Target, a MoaD/ThiS family protein from *Desulfotomaculum nigrificans*: MVKIEIFPPLADLLTKKEVFLTLEEPMNIIDFILWAKELHPDVSRAFTSVGKIADPSDLLHYFLVLKNNEIATKDEYVMENDLIKLILPLQGG
Starting antibody Fv, heavy chain (HC) then light chain (LC), each numbered sequentially from its own first residue: VH: QVQLVETGGGLVQPGGSLRLSCEASEINFSNYGMTWVRQAPGKGLEWVSLIVNEDESYLSDSLKGRFTVSRDNSKNTMNLEMNSLRAGDTAVYYCARGSPPRVGALNVWGQGTTVTVSS VL: AIQLTQSPSSLSASVGDRVTITCQATHDISFELNWYQQKPGKAPKLLIYDASKLQTGVPSRFSGSGFGTTFTFTISSLQPEDIATYFCHQYDNYPRIFGPGTKVEIK

The two are predicted to dock like this:
């Protein structure tokens, strides 16, 4: 399974959320996050604070995304058993 | 390789009930949101429902209270329970789903099952 | 709720013609619009997803563009096998409705 840890803004005093998804094949990290957003309410709620994204490839401008504790790039792939961290910006809303 | 097969269609009288099933031939069925789409004869496509997981589903506003969508991940099935059927519910019912990266788009479709509501 | 319109509702064109279909949404749906082809007696087939992305195996004569409320679907050179009804579909909000469809025929 891929584990997604969602870290809310510290000002909201919320705890991180953990989400698990199974991959059948390696998937581009942008596509993976959008797929997780579609399928899981906790991921979908993380997008509430950033509004509508005009270009999906800009997603990493709105979130700090770590893959296995390293800063992810838009061309990276998610593999089965990876850890993905979604870190929300402090500005909220 | 993924196949979706709808069953349970048939002729039913107004006010009757019917249960449609969509069976998927895939591993990891629980990873996919599943959609019902219907099409009345000579008409366009009408979105019926999405079931994301066992706890989260969405249904067309006009069908709430009469139709219920559910899934059984152990059987790789999505179900549509249809009650208080009307002539306007006569349609071909398709099940469909997305595959990554096409999560909102429906790239996998069944062949449909026909429901006819008639005296 | 979001409403979708399509124009034209039907059209006739010659083989080789450029065909353009417009889909309009009542609310901003960003890129979250898809295009499907349906031939009589068949299930719909996805052609374009997320406004402009070509589905695997779909000929390159099919294209899409747009963002927000106005979207365009184009067949660059109409072929006999393209006789079908074409639907737009939005997934930004529930209900995830389809447009009313555009019937394409050969003259």

Structures and outcomes alike are computed, not measured: a structure prediction model scores the interface with and without each substitution, and the two results are compared.

### Candidate 1: methionine in place of HC Ser99

With methionine in place of HC Ser99, in CDR-H3, predicted binding is weaker than in the starting design. The starting design therefore remains the best design so far. Ser99 has no steady contact with the target, so the substitution removes no clear interaction. The longer, greasier methionine is not placed with any confidence either, and nothing shows it finding a partner. The likeliest reading is that a large hydrophobic side chain has no settled place here in this binding pose.

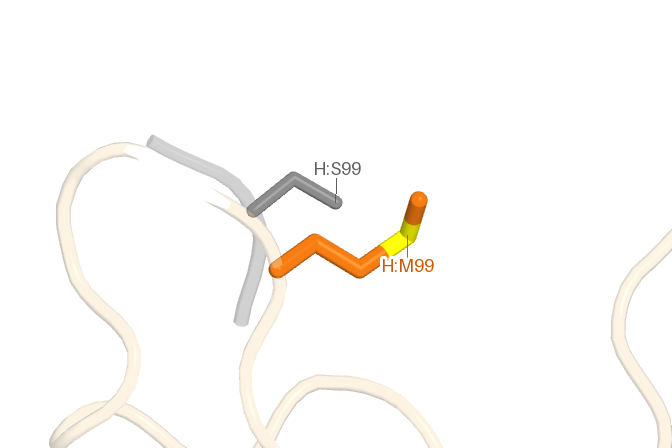
Methionine in place of HC Ser99, with the old side chain in gray and the new one in orange; no target residue, which would be blue, is close enough to be drawn. The close-ups each come from a single predicted structure, whose polar contacts are dashed; some don't hold up in repeat predictions, and the text doesn't count them.

### Candidate 2: asparagine in place of LC Arg96

The second candidate has asparagine in place of LC Arg96, in CDR-L3, and its predicted binding is weaker. The starting design still stands. In that design Arg96 forms a salt bridge with target Glu38, pairing a positive side chain with a negative one. Asparagine is polar but uncharged, and the model gives it no reliable position. Loss of the charge pair probably accounts for the result.

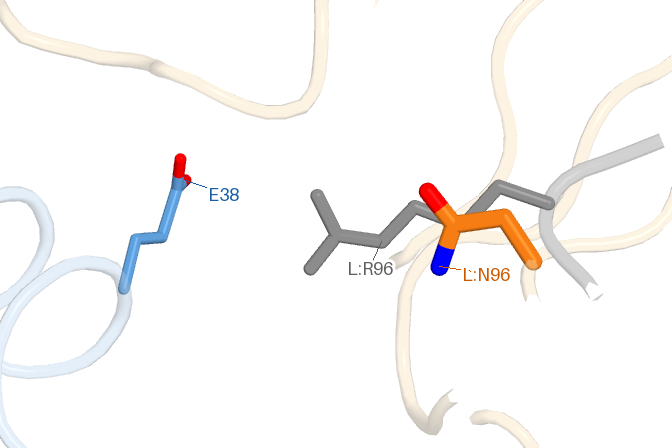
Asparagine in place of LC Arg96, shown with target Glu38.

### Candidate 3: isoleucine in place of HC Val52

Putting isoleucine in place of HC Val52, in CDR-H2, leaves predicted binding essentially unchanged. The substitution is not carried forward. Val52 rests against target Leu39, a contact between two hydrophobic side chains, and isoleucine makes the same one. The extra carbon seems to add nothing that the smaller side chain did not already provide.

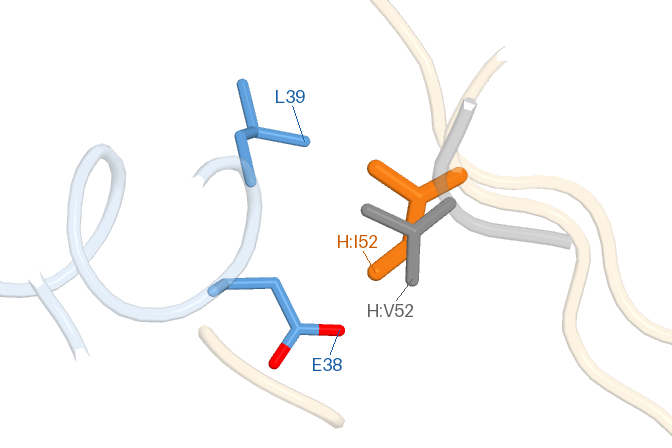
Isoleucine in place of HC Val52, shown with target Glu38 and Leu39.

### Candidate 4: tyrosine in place of HC Val103

Tyrosine in place of HC Val103, in CDR-H3, gives weaker predicted binding, and the starting design is kept. Val103 sits against target Leu34 and Glu38, where its compact side chain fits beside both. Tyrosine is much bulkier, and its modelled position is too uncertain to show what it touches. Its size may be the difficulty, since it does have a polar group that could in principle suit Glu38.

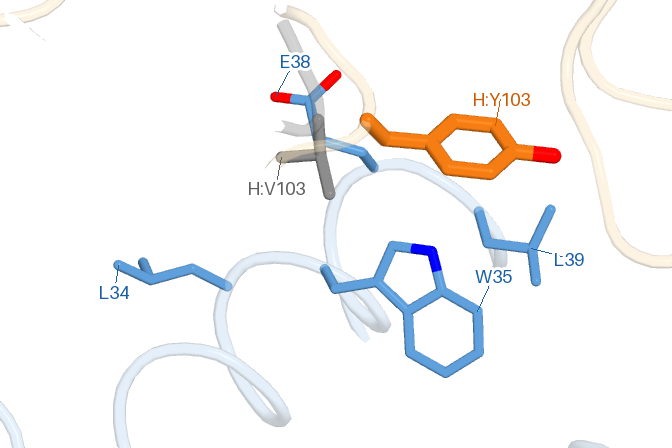
Tyrosine in place of HC Val103, shown with target Leu34, Trp35, Glu38 and Leu39.

### Candidate 5: arginine in place of HC Pro100

With arginine in place of HC Pro100, in CDR-H3, predicted binding is stronger than in the starting design. This candidate becomes the best design so far, and Arg100 is carried forward. Pro100 lies against target Met27 and Trp35. Arginine instead packs along target Leu34, Trp35 and Glu38, and forms a salt bridge with Glu38.

The whole binding pose also shifts. The backbone of HC Asn28 now hydrogen-bonds to target Glu24, and that of HC Asn31 to target Trp35, while Asn31 also gains packing on Leu39. In exchange, Asn31 gives up its hydrogen bond to the backbone of target Thr22 and its packing there, and HC Val52 leaves Leu39. The new charge pair is a plausible source of the gain, but its share cannot be separated from that of the shift.

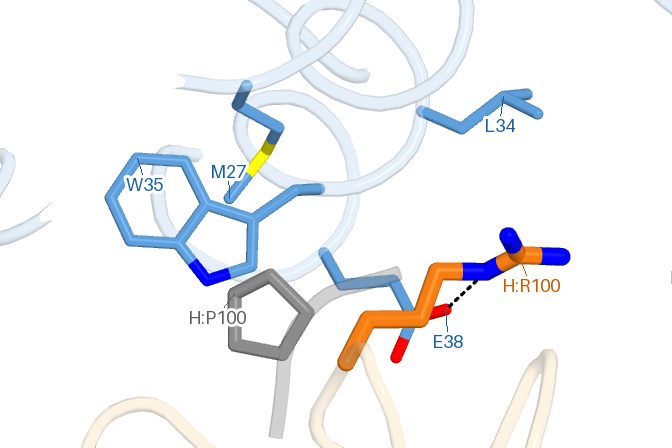
Arginine in place of HC Pro100, shown with target Met27, Leu34, Trp35 and Glu38.

### Candidate 6: methionine in place of HC Ser99

The substitution from the first candidate is now made beside Arg100, and predicted binding is stronger. The candidate becomes the best design so far, so Met99 is kept. In the shifted pose, Ser99 only grazes target Trp35. Methionine reaches target Asp31 and packs against it. The same exchange was unfavorable in the starting design, which suggests that the changed surroundings, and not methionine alone, make the longer side chain useful.

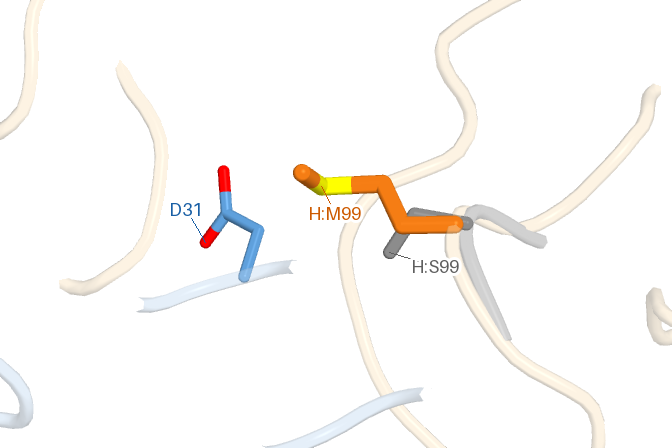
Methionine in place of HC Ser99 in the design carrying HC Arg100, shown with target Asp31.

### Candidate 7: alanine in place of HC Met99

Alanine in place of HC Met99 makes predicted binding far weaker, so methionine stays. Met99 packs on target Asp31, and alanine is too short to be expected to fill the same space; the model offers no trustworthy placement for it. Lost reach is a reasonable explanation for the direction of the change. It does not fully explain the size, because serine, also small, sat at this position in a design that was less severely penalized.

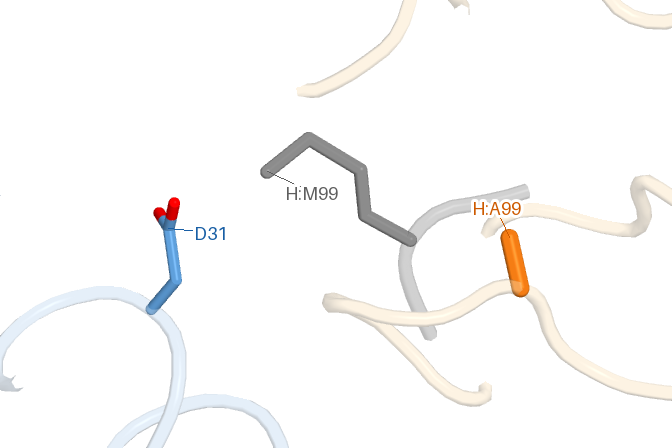
Alanine in place of HC Met99, shown with target Asp31.

### Candidate 8: glycine in place of HC Arg100

Predicted binding is far weaker with glycine in place of HC Arg100, and the best design so far does not change. Arg100 packs on target Leu34, Trp35 and Glu38 and holds the salt bridge with Glu38. Glycine has no side chain with which to do either, and its pose is not reliably predicted. The loss of both bulk and charge fits the large drop, though this candidate cannot say which matters more.

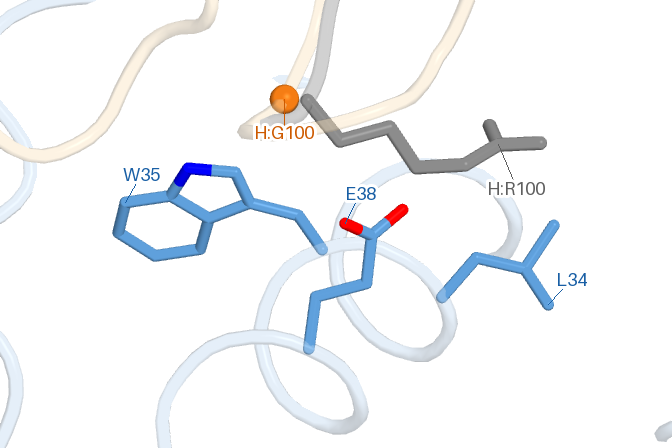
Glycine in place of HC Arg100, laid onto the earlier design's pose, shown with target Leu34, Trp35 and Glu38.

### Candidate 9: phenylalanine in place of LC Ser30

Phenylalanine in place of LC Ser30, in CDR-L1, leaves predicted binding far weaker, and serine is retained. Ser30 comes only loosely near target Ile53. Phenylalanine does gain a contact, packing on target Lys52, yet the candidate fares badly. A bulky aromatic ring may disturb this edge of the interface, but the listed contacts do not show how. A new contact is evidently no guarantee of a better prediction.

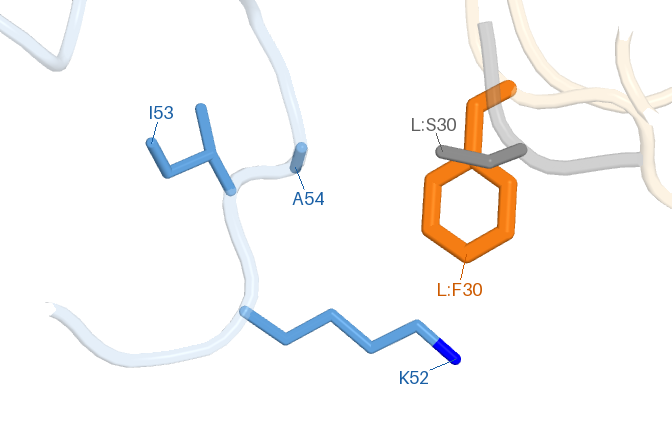
Phenylalanine in place of LC Ser30, shown with target Lys52, Ile53 and Ala54.

### Candidate 10: phenylalanine in place of LC Tyr49

In this candidate phenylalanine stands in place of LC Tyr49, a framework residue, and predicted binding is far weaker. Tyrosine remains. Tyr49 both hydrogen-bonds to target Asp31 and packs against it. Phenylalanine keeps the aromatic ring but lacks the hydroxyl group, and the model does not settle on a position for it. The missing hydrogen bond to an acidic residue is the probable cause.

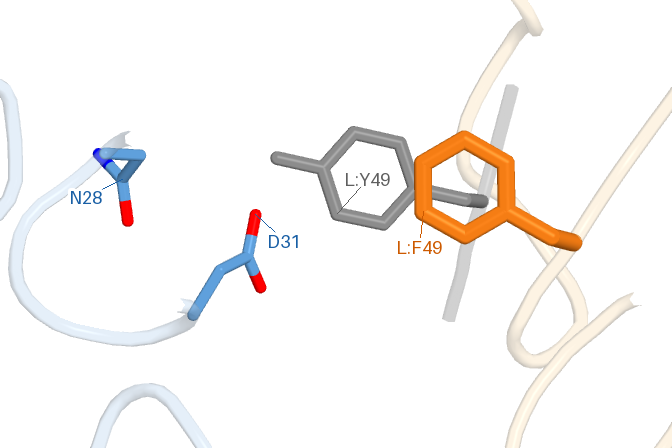
Phenylalanine in place of LC Tyr49, shown with target Asn28 and Asp31.

### Candidate 11: glutamine in place of HC Arg100

Glutamine in place of HC Arg100 also gives far weaker predicted binding, so arginine is kept again. The contacts at stake are the same: packing on target Leu34, Trp35 and Glu38, and the salt bridge with Glu38. Unlike glycine, glutamine has a fairly long polar side chain, but it carries no charge and is not confidently placed. That makes the positive charge of arginine look important here, beyond simply filling the space.

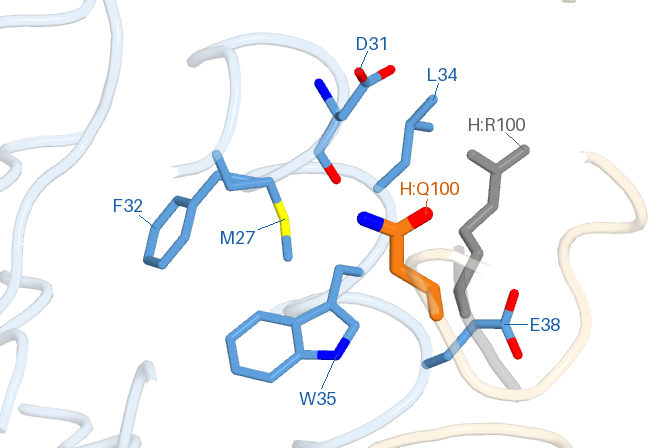
Glutamine in place of HC Arg100, laid onto the earlier design's pose, shown chiefly with target Leu34, Trp35 and Glu38.

### Candidate 12: arginine in place of HC Ile27

Arginine in place of HC Ile27, in CDR-H1, produces weaker predicted binding, and isoleucine stays in the best design so far. Ile27 lies at the margin, only just near target Glu24. The variant gains a hydrogen bond to Glu24, but from the backbone of residue 27; no salt bridge from the arginine side chain appears. Positive charge near an acidic residue is apparently not enough when the two do not pair, and the contacts leave the loss itself unexplained.

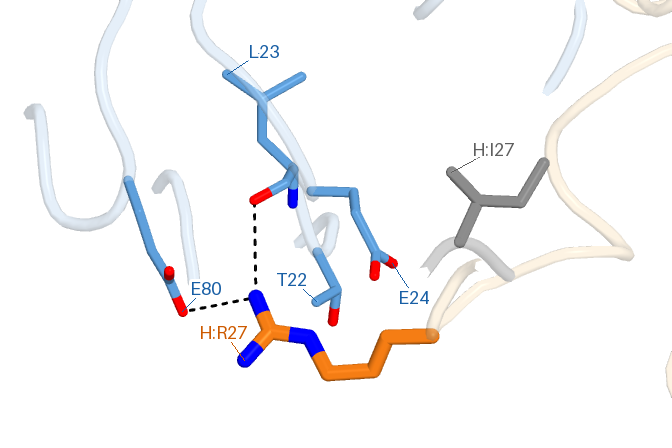
Arginine in place of HC Ile27, shown with target Thr22, Leu23, Glu24 and Glu80.

### Candidate 13: glutamate in place of HC Tyr32

Glutamate in place of HC Tyr32, in CDR-H1, results in far weaker predicted binding. Tyrosine is retained. In the current pose Tyr32 lies loosely among target Glu24, Met27 and Trp35. Glutamate replaces an aromatic side chain with a negatively charged one, and its own placement is unclear. Repulsion from the acidic Glu24 is a likely contributor.

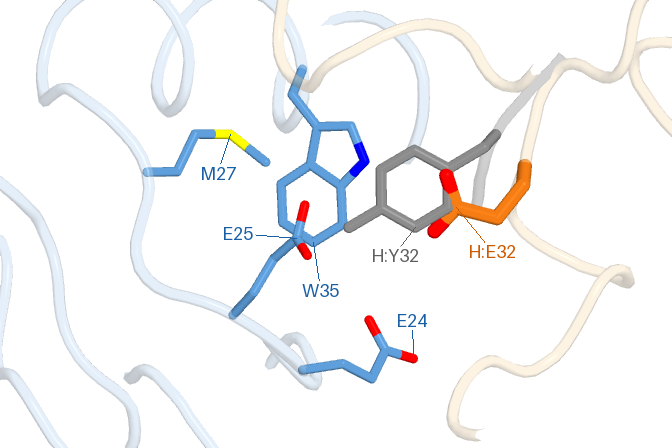
Glutamate in place of HC Tyr32, laid onto the earlier design's pose, shown with target Glu24, Glu25, Met27 and Trp35.

### Candidate 14: arginine in place of LC Lys53

Arginine in place of LC Lys53, in CDR-L2, makes predicted binding stronger. The candidate becomes the best design so far, and Arg53 is carried forward. Lys53 has no steady contact with the target. Arginine hydrogen-bonds to target Asn28, packs on Ile30 and forms a salt bridge with Asp31. Both side chains are positively charged, so charge alone does not separate them; the larger arginine group, able to engage several neighbors at once, probably does.

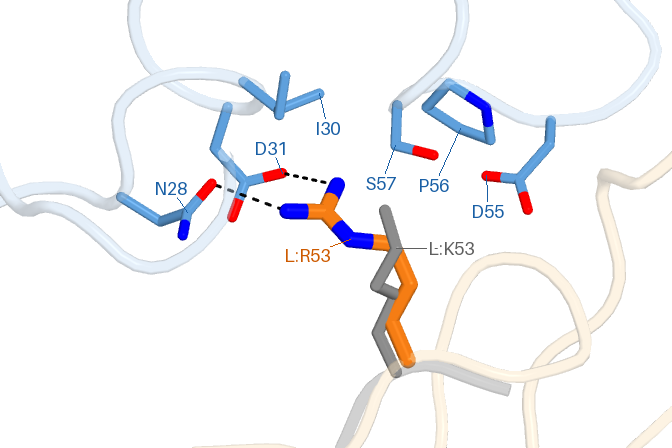
Arginine in place of LC Lys53, shown chiefly with target Asn28, Ile30 and Asp31.

### Candidate 15: asparagine in place of HC Val103

With asparagine in place of HC Val103, predicted binding is stronger, and this candidate becomes the best design so far. In the shifted pose Val103 makes only passing contact with target Glu38. Asparagine packs on Glu38 and hydrogen-bonds to it through both its side chain and its backbone. A compact polar side chain seems to suit this acidic residue better than valine, which cannot form a side-chain hydrogen bond.

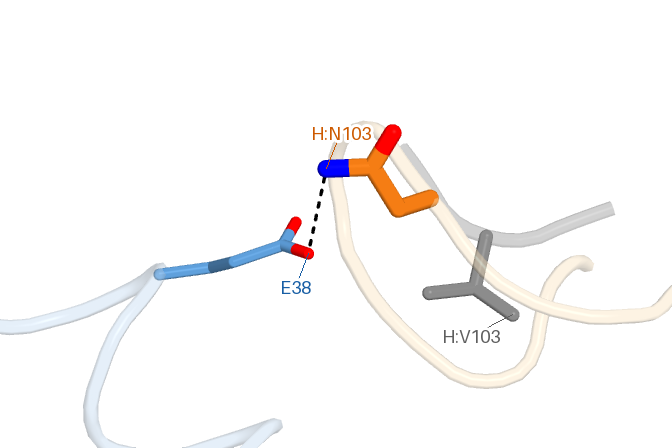
Asparagine in place of HC Val103, shown with target Glu38.

### Final design

The last candidate is the best overall. It carries arginine in place of HC Pro100, methionine in place of HC Ser99, arginine in place of LC Lys53 and asparagine in place of HC Val103. Its predicted binding is far stronger than that of the starting design, and its interface is modelled with confidence.

Final antibody Fv, HC then LC: VH: QVQLVETGGGLVQPGGSLRLSCEASEINFSNYGMTWVRQAPGKGLEWVSLIVNEDESYLSDSLKGRFTVSRDNSKNTMNLEMNSLRAGDTAVYYCARGMRPRNGALNVWGQGTTVTVSS VL: AIQLTQSPSSLSASVGDRVTITCQATHDISFELNWYQQKPGKAPKLLIYDASRLQTGVPSRFSGSGFGTTFTFTISSLQPEDIATYFCHQYDNYPRIFGPGTKVEIK

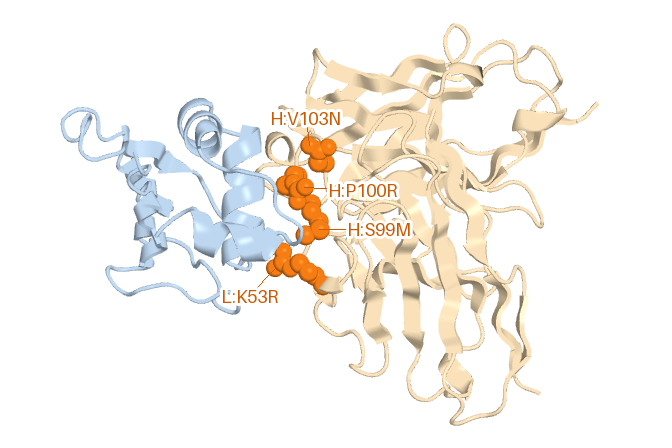
The whole final complex, with the target in pale blue, the binder in pale orange, and the side chains that differ from the starting design as orange spheres.

### What this target wants from a binder

The predictions favor a binder that answers the target's acidic residues with well-placed positive or hydrogen-bonding side chains. Target Glu38 is the clearest case. At HC 100, arginine pairs with it while packing on Leu34 and Trp35, and neither glycine nor glutamine substitutes for it. At HC 103, a compact polar side chain is favored: asparagine improves on valine, while tyrosine fared poorly, though in the earlier pose.

Target Asp31 is the second focus. LC 49 needs an aromatic side chain with a hydroxyl group, and LC 53 favors arginine over lysine. HC 99 favors methionine, but only once Arg100 is present and the pose has shifted.

Around target Glu24 and Trp35, HC 32 favors tyrosine over an acidic residue. HC 27 is better left as isoleucine than changed to arginine, so positive charge helps only where it finds a partner. The predictions also advise against a bulky aromatic at LC 30. The lessons from LC 96, where arginine is favored over asparagine, and from HC 52, where valine and isoleucine are equivalent, come from the starting pose and may not carry over to the final one.